# Tuning a minibinder against a peroxiredoxin

The surface this minibinder covers, on a peroxiredoxin from Alphaproteobacteria, is mostly helical. Threonine, alanine and leucine side chains lie alongside a methionine, with loops, lysines and acidic residues nearby.

Target sequence: MIKNNLNIIIHSKFIDKIHYGLTLGTASKALDHDVILFFSMKSIYALTLDNENLGWTNLTTEDGASAHSFDKSLKDKNIVCFEELLQMCNELEIKFMICEMGLKFLNLNYSDLRKDIKLYDGGLITLLDNSENTNSRLLFI

Starting binder, 69 residues: MKKKIKLSKKAQKIVKRARKLADKYKDEEEAYPLEEVIENVENGDPEAVEDFMNNFAAIRRIAKRLEKQ

Co-folded model of the target and the binder:
Amino acid sequence: MIKNNLNIIIHSKFIDKIHYGLTLGTASKALDHDVILFFSMKSIYALTLDNENLGWTNLTTEDGASAHSFDKSLKDKNIVCFEELLQMCNELEIKFMICEMGLKFLNLNYSDLRKDIKLYDGGLITLLDNSENTNSRLLFI
Amino acid sequence: MKKKIKLSKKAQKIVKRARKLADKYKDEEEAYPLEEVIENVENGDPEAVEDFMNNFAAIRRIAKRLEKQ
Repeated sequence: MIKNNLNIIIHSKFIDKIHYGLTLGTASKALDHDVILFFSMKSIYALTLDNENLGWTNLTTEDGASAHSFDKSLKDKNIVCFEELLQMCNELEIKFMICEMGLKFLNLNYSDLRKDIKLYDGGLITLLDNSENTNSRLLFI
Repeated sequence: MKKKIKLSKKAQKIVKRARKLADKYKDEEEAYPLEEVIENVENGDPEAVEDFMNNFAAIRRIAKRLEKQ
């Protein structure tokens, strides 16, 4: 029996778009679908860690608000904040994948990424191959 | 027409952890909405999934704050 899956390419560097991509992933995983979140280019900055500085805290919204201001707005409205949502994705065992081309473009190594999120092997071709069945959906954010 | 959902095993584990937190911090305001949402999620209400995520995050914030004291 082929299980439903949702593959999401997270391309955007904007924290509000990334937050919704994570939201889609958690909702789909709660429905017992397989989920891959593929961080393609500047979105990879959301997963960096440098001396306890979480990279998502340096991002901005589409409207130019800081990550801290965005997170505060979420909290004030009783909406799950960014770090909490990211940890829920991890707890649900959503598969995180990183674009190798994106790492190279940004001059990053896997060592620059936070270690508490397990990364799933494979790149863009692996993602596309995974997306080729009738129960697959592929989204670009 | 309201369609009921069945949670994945991983999501069911997260709901069990949320119950433990609601019990542990039952004197906090945030525990009561979480208890209600847990019941709705377990009854298969799809509208409760987002409310669950939000209220679970709220109780976790409280837990972190109190453990720092």

All structures and binding changes here are a computational model's predictions, not observations. Each variant is built on and compared with the baseline, the best design so far.

## 1. K10R

Binder K10, in helix 1, forms a salt bridge with target E93. Arginine is predicted to be neutral, so lysine stays. R10 keeps the bridge and reaches target E91 and L92, but that extra reach apparently adds little.

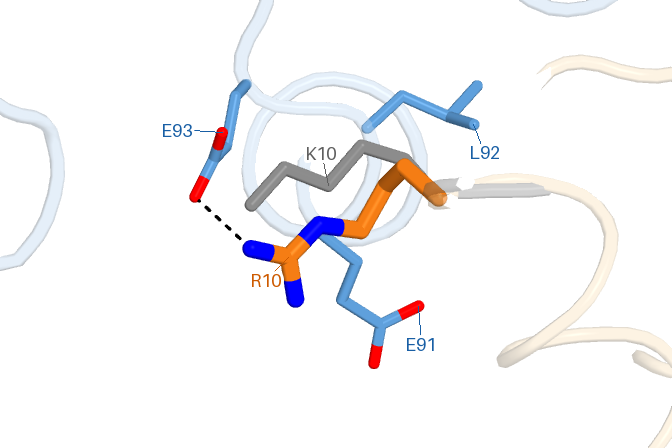
K10R near target E91, L92 and E93, with the old side chain gray, the new one orange and target residues blue. Each close-up shows one of several predicted models, with close polar atoms joined by dashes; the text goes by what most predictions agree on, which may be fewer bonds.

## 2. A11S/A57L

Binder A11 grazes target A30 and L92, while A57, in helix 3, rests against target V80 and E84. The pair is predicted to be strongly deleterious and is dropped. No reliable bound arrangement emerges. Leucine may crowd a tight spot, or serine may suit its nonpolar neighbors poorly.

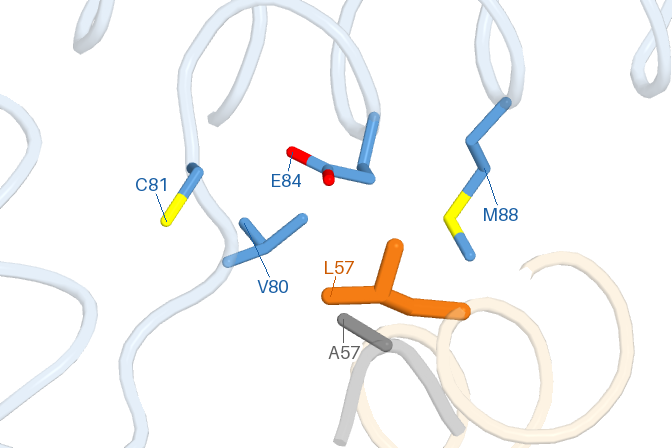
A57L near target V80, C81, E84 and M88.

## 3. N54Q

In helix 3, binder N54 touches target N78 and I79 and hydrogen-bonds to the backbone of V80. Glutamine is predicted to bind worse and is discarded. Its placement on the target is uncertain, but an extra methylene could push the amide out of hydrogen-bonding position.

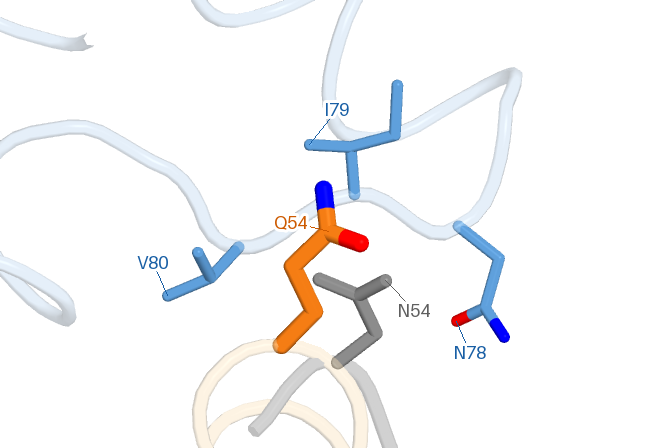
N54Q, overlaid on the earlier design's pose, near target N78, I79 and V80.

## 4. I14M

Binder I14, in helix 1, leans on target E91 and L92. Methionine is predicted to be beneficial and enters the baseline. It keeps both contacts and adds target M88, probably because an unbranched, flexible chain reaches farther across this hydrophobic patch.

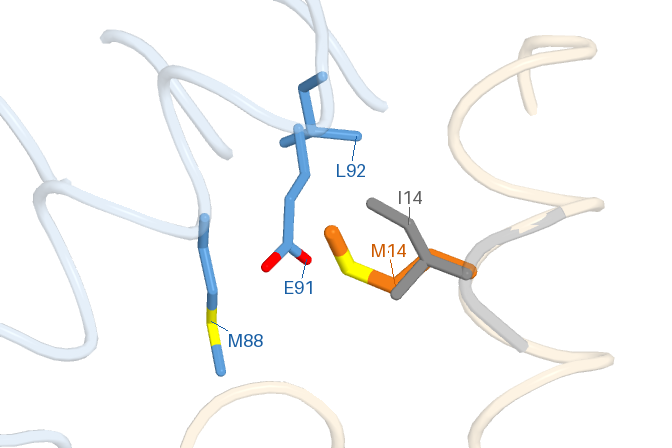
I14M near target M88, E91 and L92.

## 5. A11M

Binder A11 now sits against target A30. The swap to methionine is predicted to be neutral and is not kept. M11 also reaches target L92, suggesting room for a larger side chain but little reward.

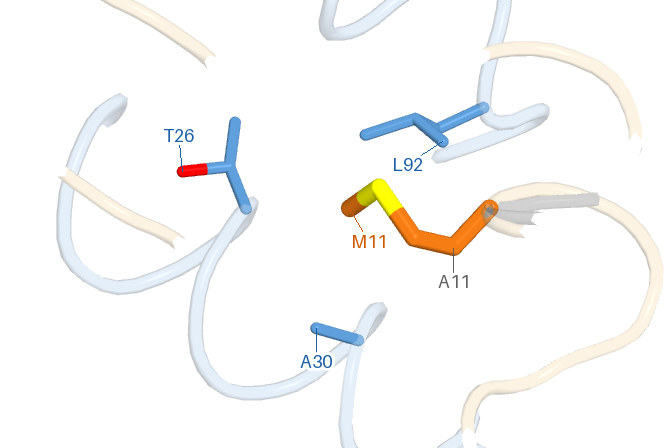
A11M near target T26, A30 and L92.

## 6. K10Q

Binder K10 lies against target L92 and pairs with E93. With glutamine, the design is predicted to bind better and becomes the baseline. Q10 trades the salt bridge for a hydrogen bond to E93 and also touches target K29. An uncharged amide may sit more comfortably between these opposite charges than lysine or arginine.

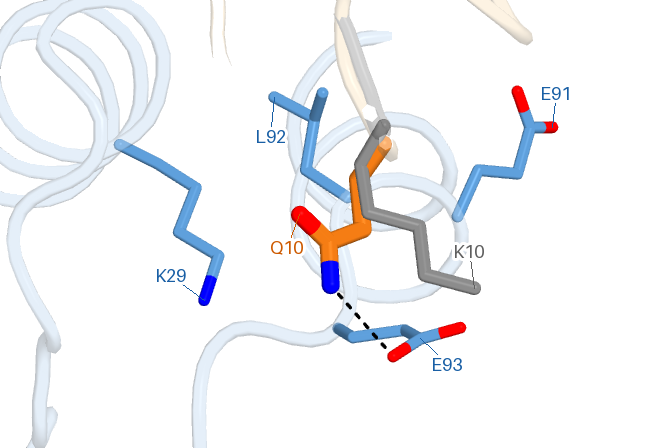
K10Q near target K29, E91, L92 and E93.

## 7. M14S

Binder M14 spans target M88, E91 and L92. Serine is predicted to bind much worse, so methionine remains. The model cannot place this variant convincingly. Small, polar serine presumably leaves bare a patch that isoleucine covers partly and methionine more fully.

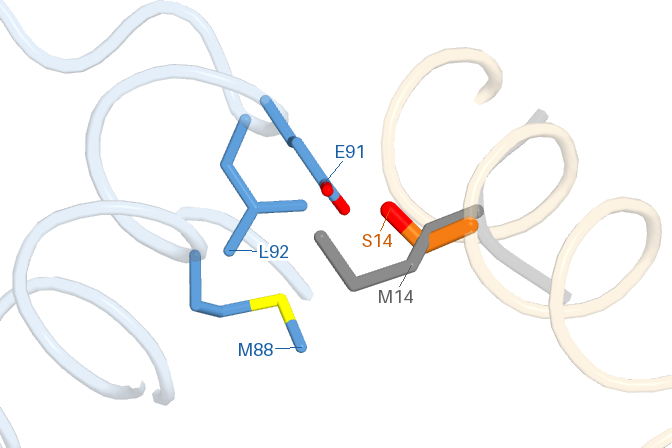
M14S near target M88, E91 and L92.

## 8. V41I/N55S

Binder V41, in helix 2, has no lasting target contact, and N55, in helix 3, only brushes target N78. Together the swaps are predicted to be beneficial, and both carry forward.

Neither new residue steadily touches the target. Elsewhere, binder F52 settles against target T26 and A30, while binder I5, V49 and F56 lose contacts. The binder may sit a little differently, but neither swap can be credited alone.

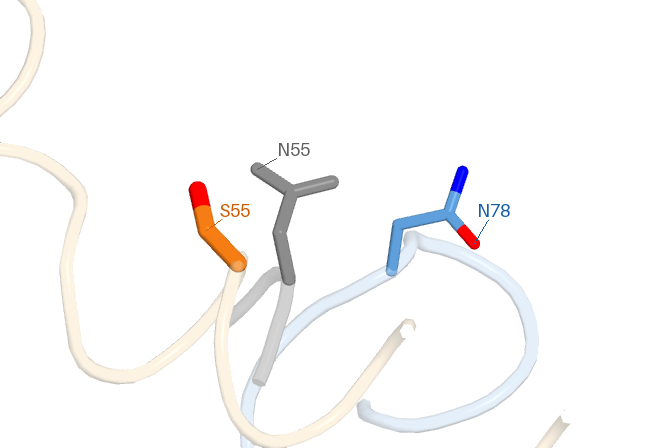
N55S near target N78.

## 9. M53F

From helix 3, binder M53 nestles among target T23, T26, V80, L85 and M88. Phenylalanine is predicted to be deleterious and is set aside. It retains T26 and M88 and gains L92, but loses the other three, and binder F52 loses its contacts. A rigid ring probably fits this pocket less well than a flexible chain.

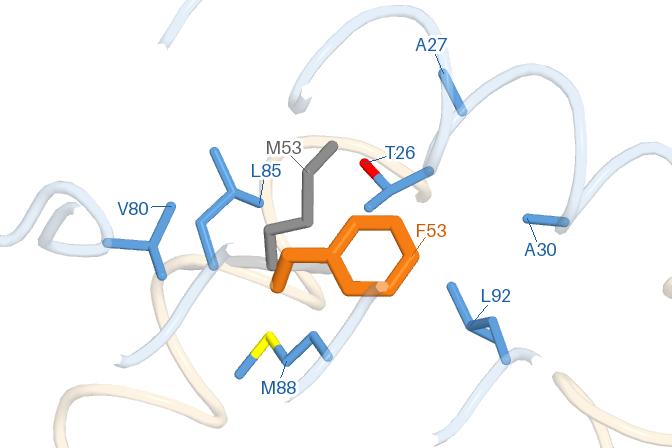
M53F near target T26, V80, L85, M88 and L92.

## 10. A57I/R60S

Binder A57 touches target V80, and R60, also in helix 3, forms a salt bridge with target E91. This variant is predicted to bind far worse and is dropped. No dependable complex appears. Crowding at 57, loss of the charge pair, or both could be responsible.

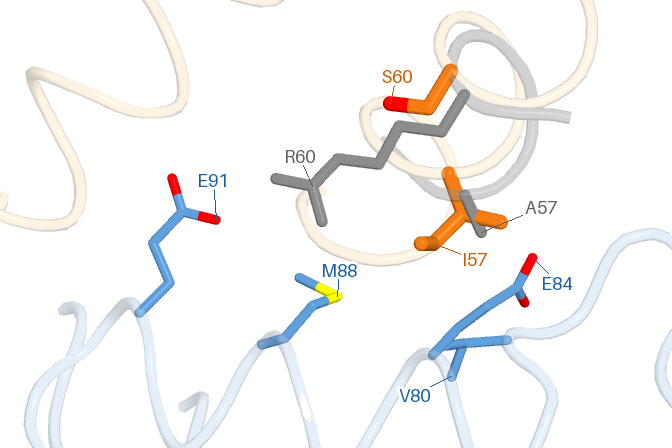
A57I/R60S near target V80, E84, M88 and E91.

## 11. E50V

Binder E50, in helix 3, makes no persistent target contact. Valine is predicted to be neutral, leaving the baseline unchanged. V50 merely skims target T23 and A27. Binder K6 gains a salt bridge to target D32 while binder F52 loses its contacts, so gains and losses may cancel.

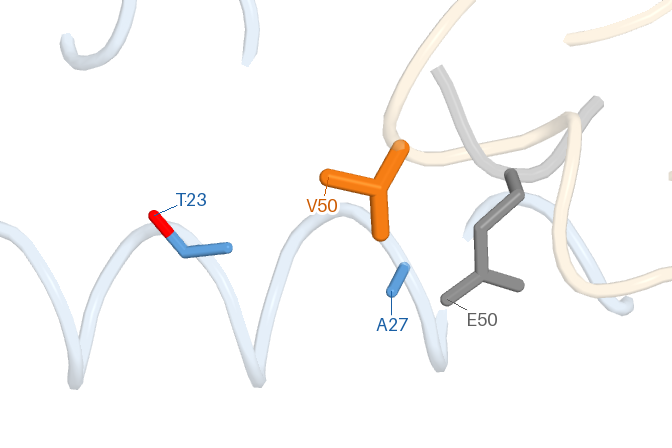
E50V near target T23 and A27.

## 12. R61H

In helix 3, binder R61 touches target K75, hydrogen-bonds to the backbone of I79 and forms a salt bridge with E84. Histidine is predicted to be strongly deleterious, so arginine stays. H61 only rests against E84. Shorter and mostly uncharged, it seems unable to supply either polar interaction.

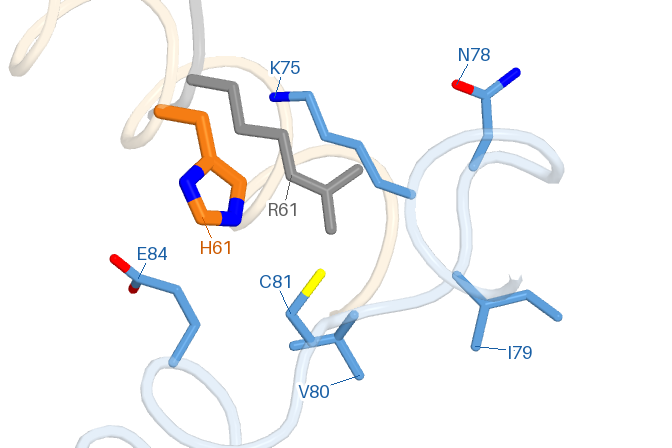
R61H near target K75, I79 and E84.

## 13. M53R

Binder M53 occupies the pocket lined by target T23, T26, V80, L85 and M88. Arginine is predicted to bind better and joins the baseline. It keeps all five neighbors and adds a hydrogen bond to T26. Its flexible hydrocarbon stem probably stands in for methionine, while its tip finds a polar partner that phenylalanine cannot hydrogen-bond with.

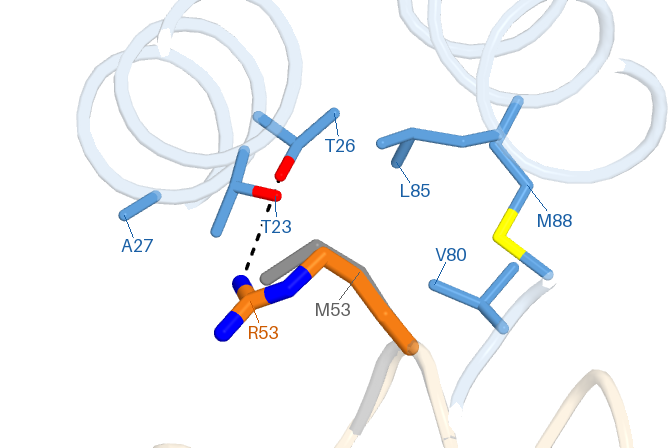
M53R near target T23, T26, V80, L85 and M88.

## 14. L7G

Binder L7, in the loop before helix 1, has only glancing contact with target A30. Glycine is predicted to bind far worse and is rejected. G7 takes over the backbone hydrogen bond to A30 from binder S8, which now bonds backbone to backbone with target K29. Glycine's flexibility may let the loop slip out of register.

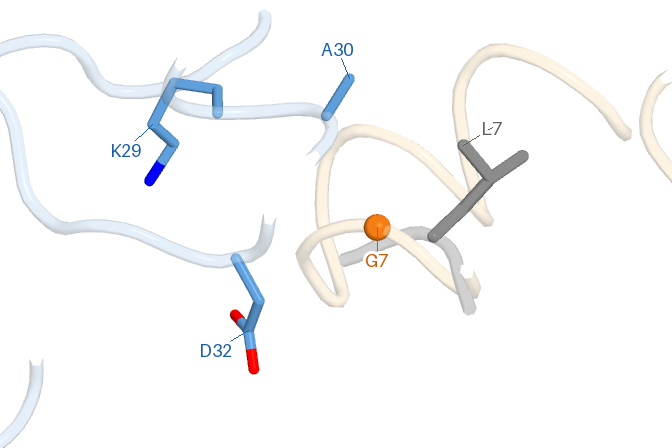
L7G near target K29, A30 and D32.

## 15. F52V

Binder F52, in helix 3, lies across target T26 and A30. Valine is predicted to be highly deleterious and is not adopted. V52 makes no steady contact, and binder R53 loses its hydrogen bond to target T26 and its contact with M88. The ring likely both covers the target and supports its neighbor.

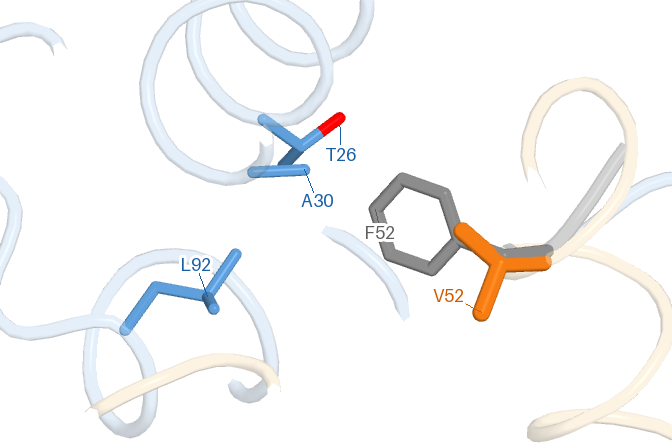
F52V near target T26, A30 and L92.

## 16. L7F

Binder L7 just grazes target A30. With phenylalanine, the design is predicted to bind worse, so leucine is retained. F7 presses more fully on A30, but binder F52 loses target T26 and A30, and R53 loses T23. Leucine may be sized to steady the loop without displacing its neighbors.

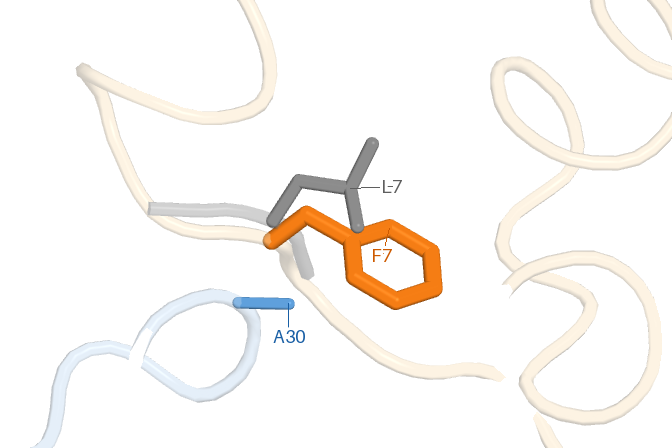
L7F near target A30.

## 17. K6L

Binder K6, in the same loop, makes only faint contact with target A30. Leucine is predicted to be neutral, and lysine is kept. L6 is just as peripheral, which probably explains the lack of change.

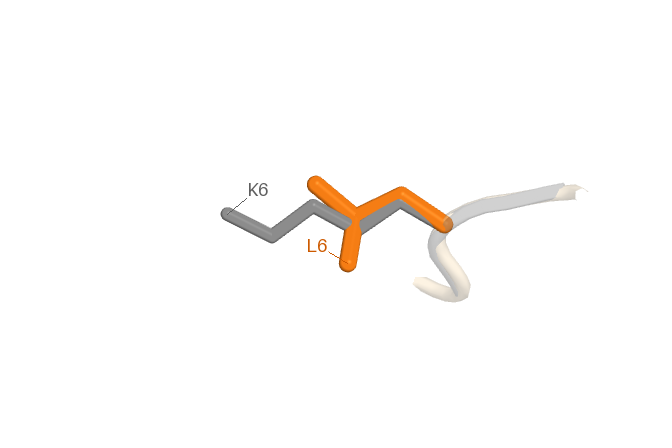
K6L, with no target residue close enough to be drawn.

## What this target wants

The best design, from variant 13, carries K10Q/I14M/V41I/M53R/N55S. It has a confidently modelled interface and is predicted to bind far better than the start.

Final binder: MKKKIKLSKQAQKMVKRARKLADKYKDEEEAYPLEEVIENIENGDPEAVEDFRNSFAAIRRIAKRLEKQ

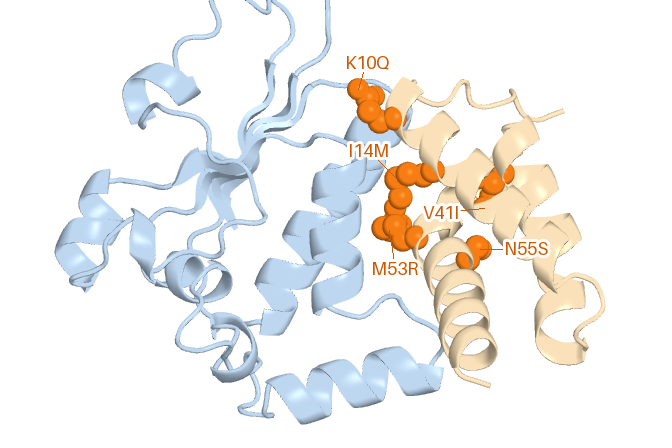
The whole final complex, with the target pale blue, the binder pale orange and side chains that differ from the start as orange spheres.

At the center, the predictions favor long, flexible side chains: binder M14 over target M88 and L92, and binder R53 packed into the pocket while hydrogen-bonding to target T26. Next door, they favor binder F52's large ring over target T26 and A30.

Around that core, they favor well-placed polar groups: binder Q10 at target E93, N54 at the target V80 backbone, and R61 linking target I79 and E84. Binder R17 and R60 pair with target E91, and S8 holds the target backbone at K29 and A30, though none of these three is tested alone.

The predictions argue against shrinking binder positions 14, 52 or 61, lengthening 54, putting phenylalanine at 53, or exchanging leucine at 7 for glycine or phenylalanine. Bulk at 57 is suspect, but appears only in paired swaps.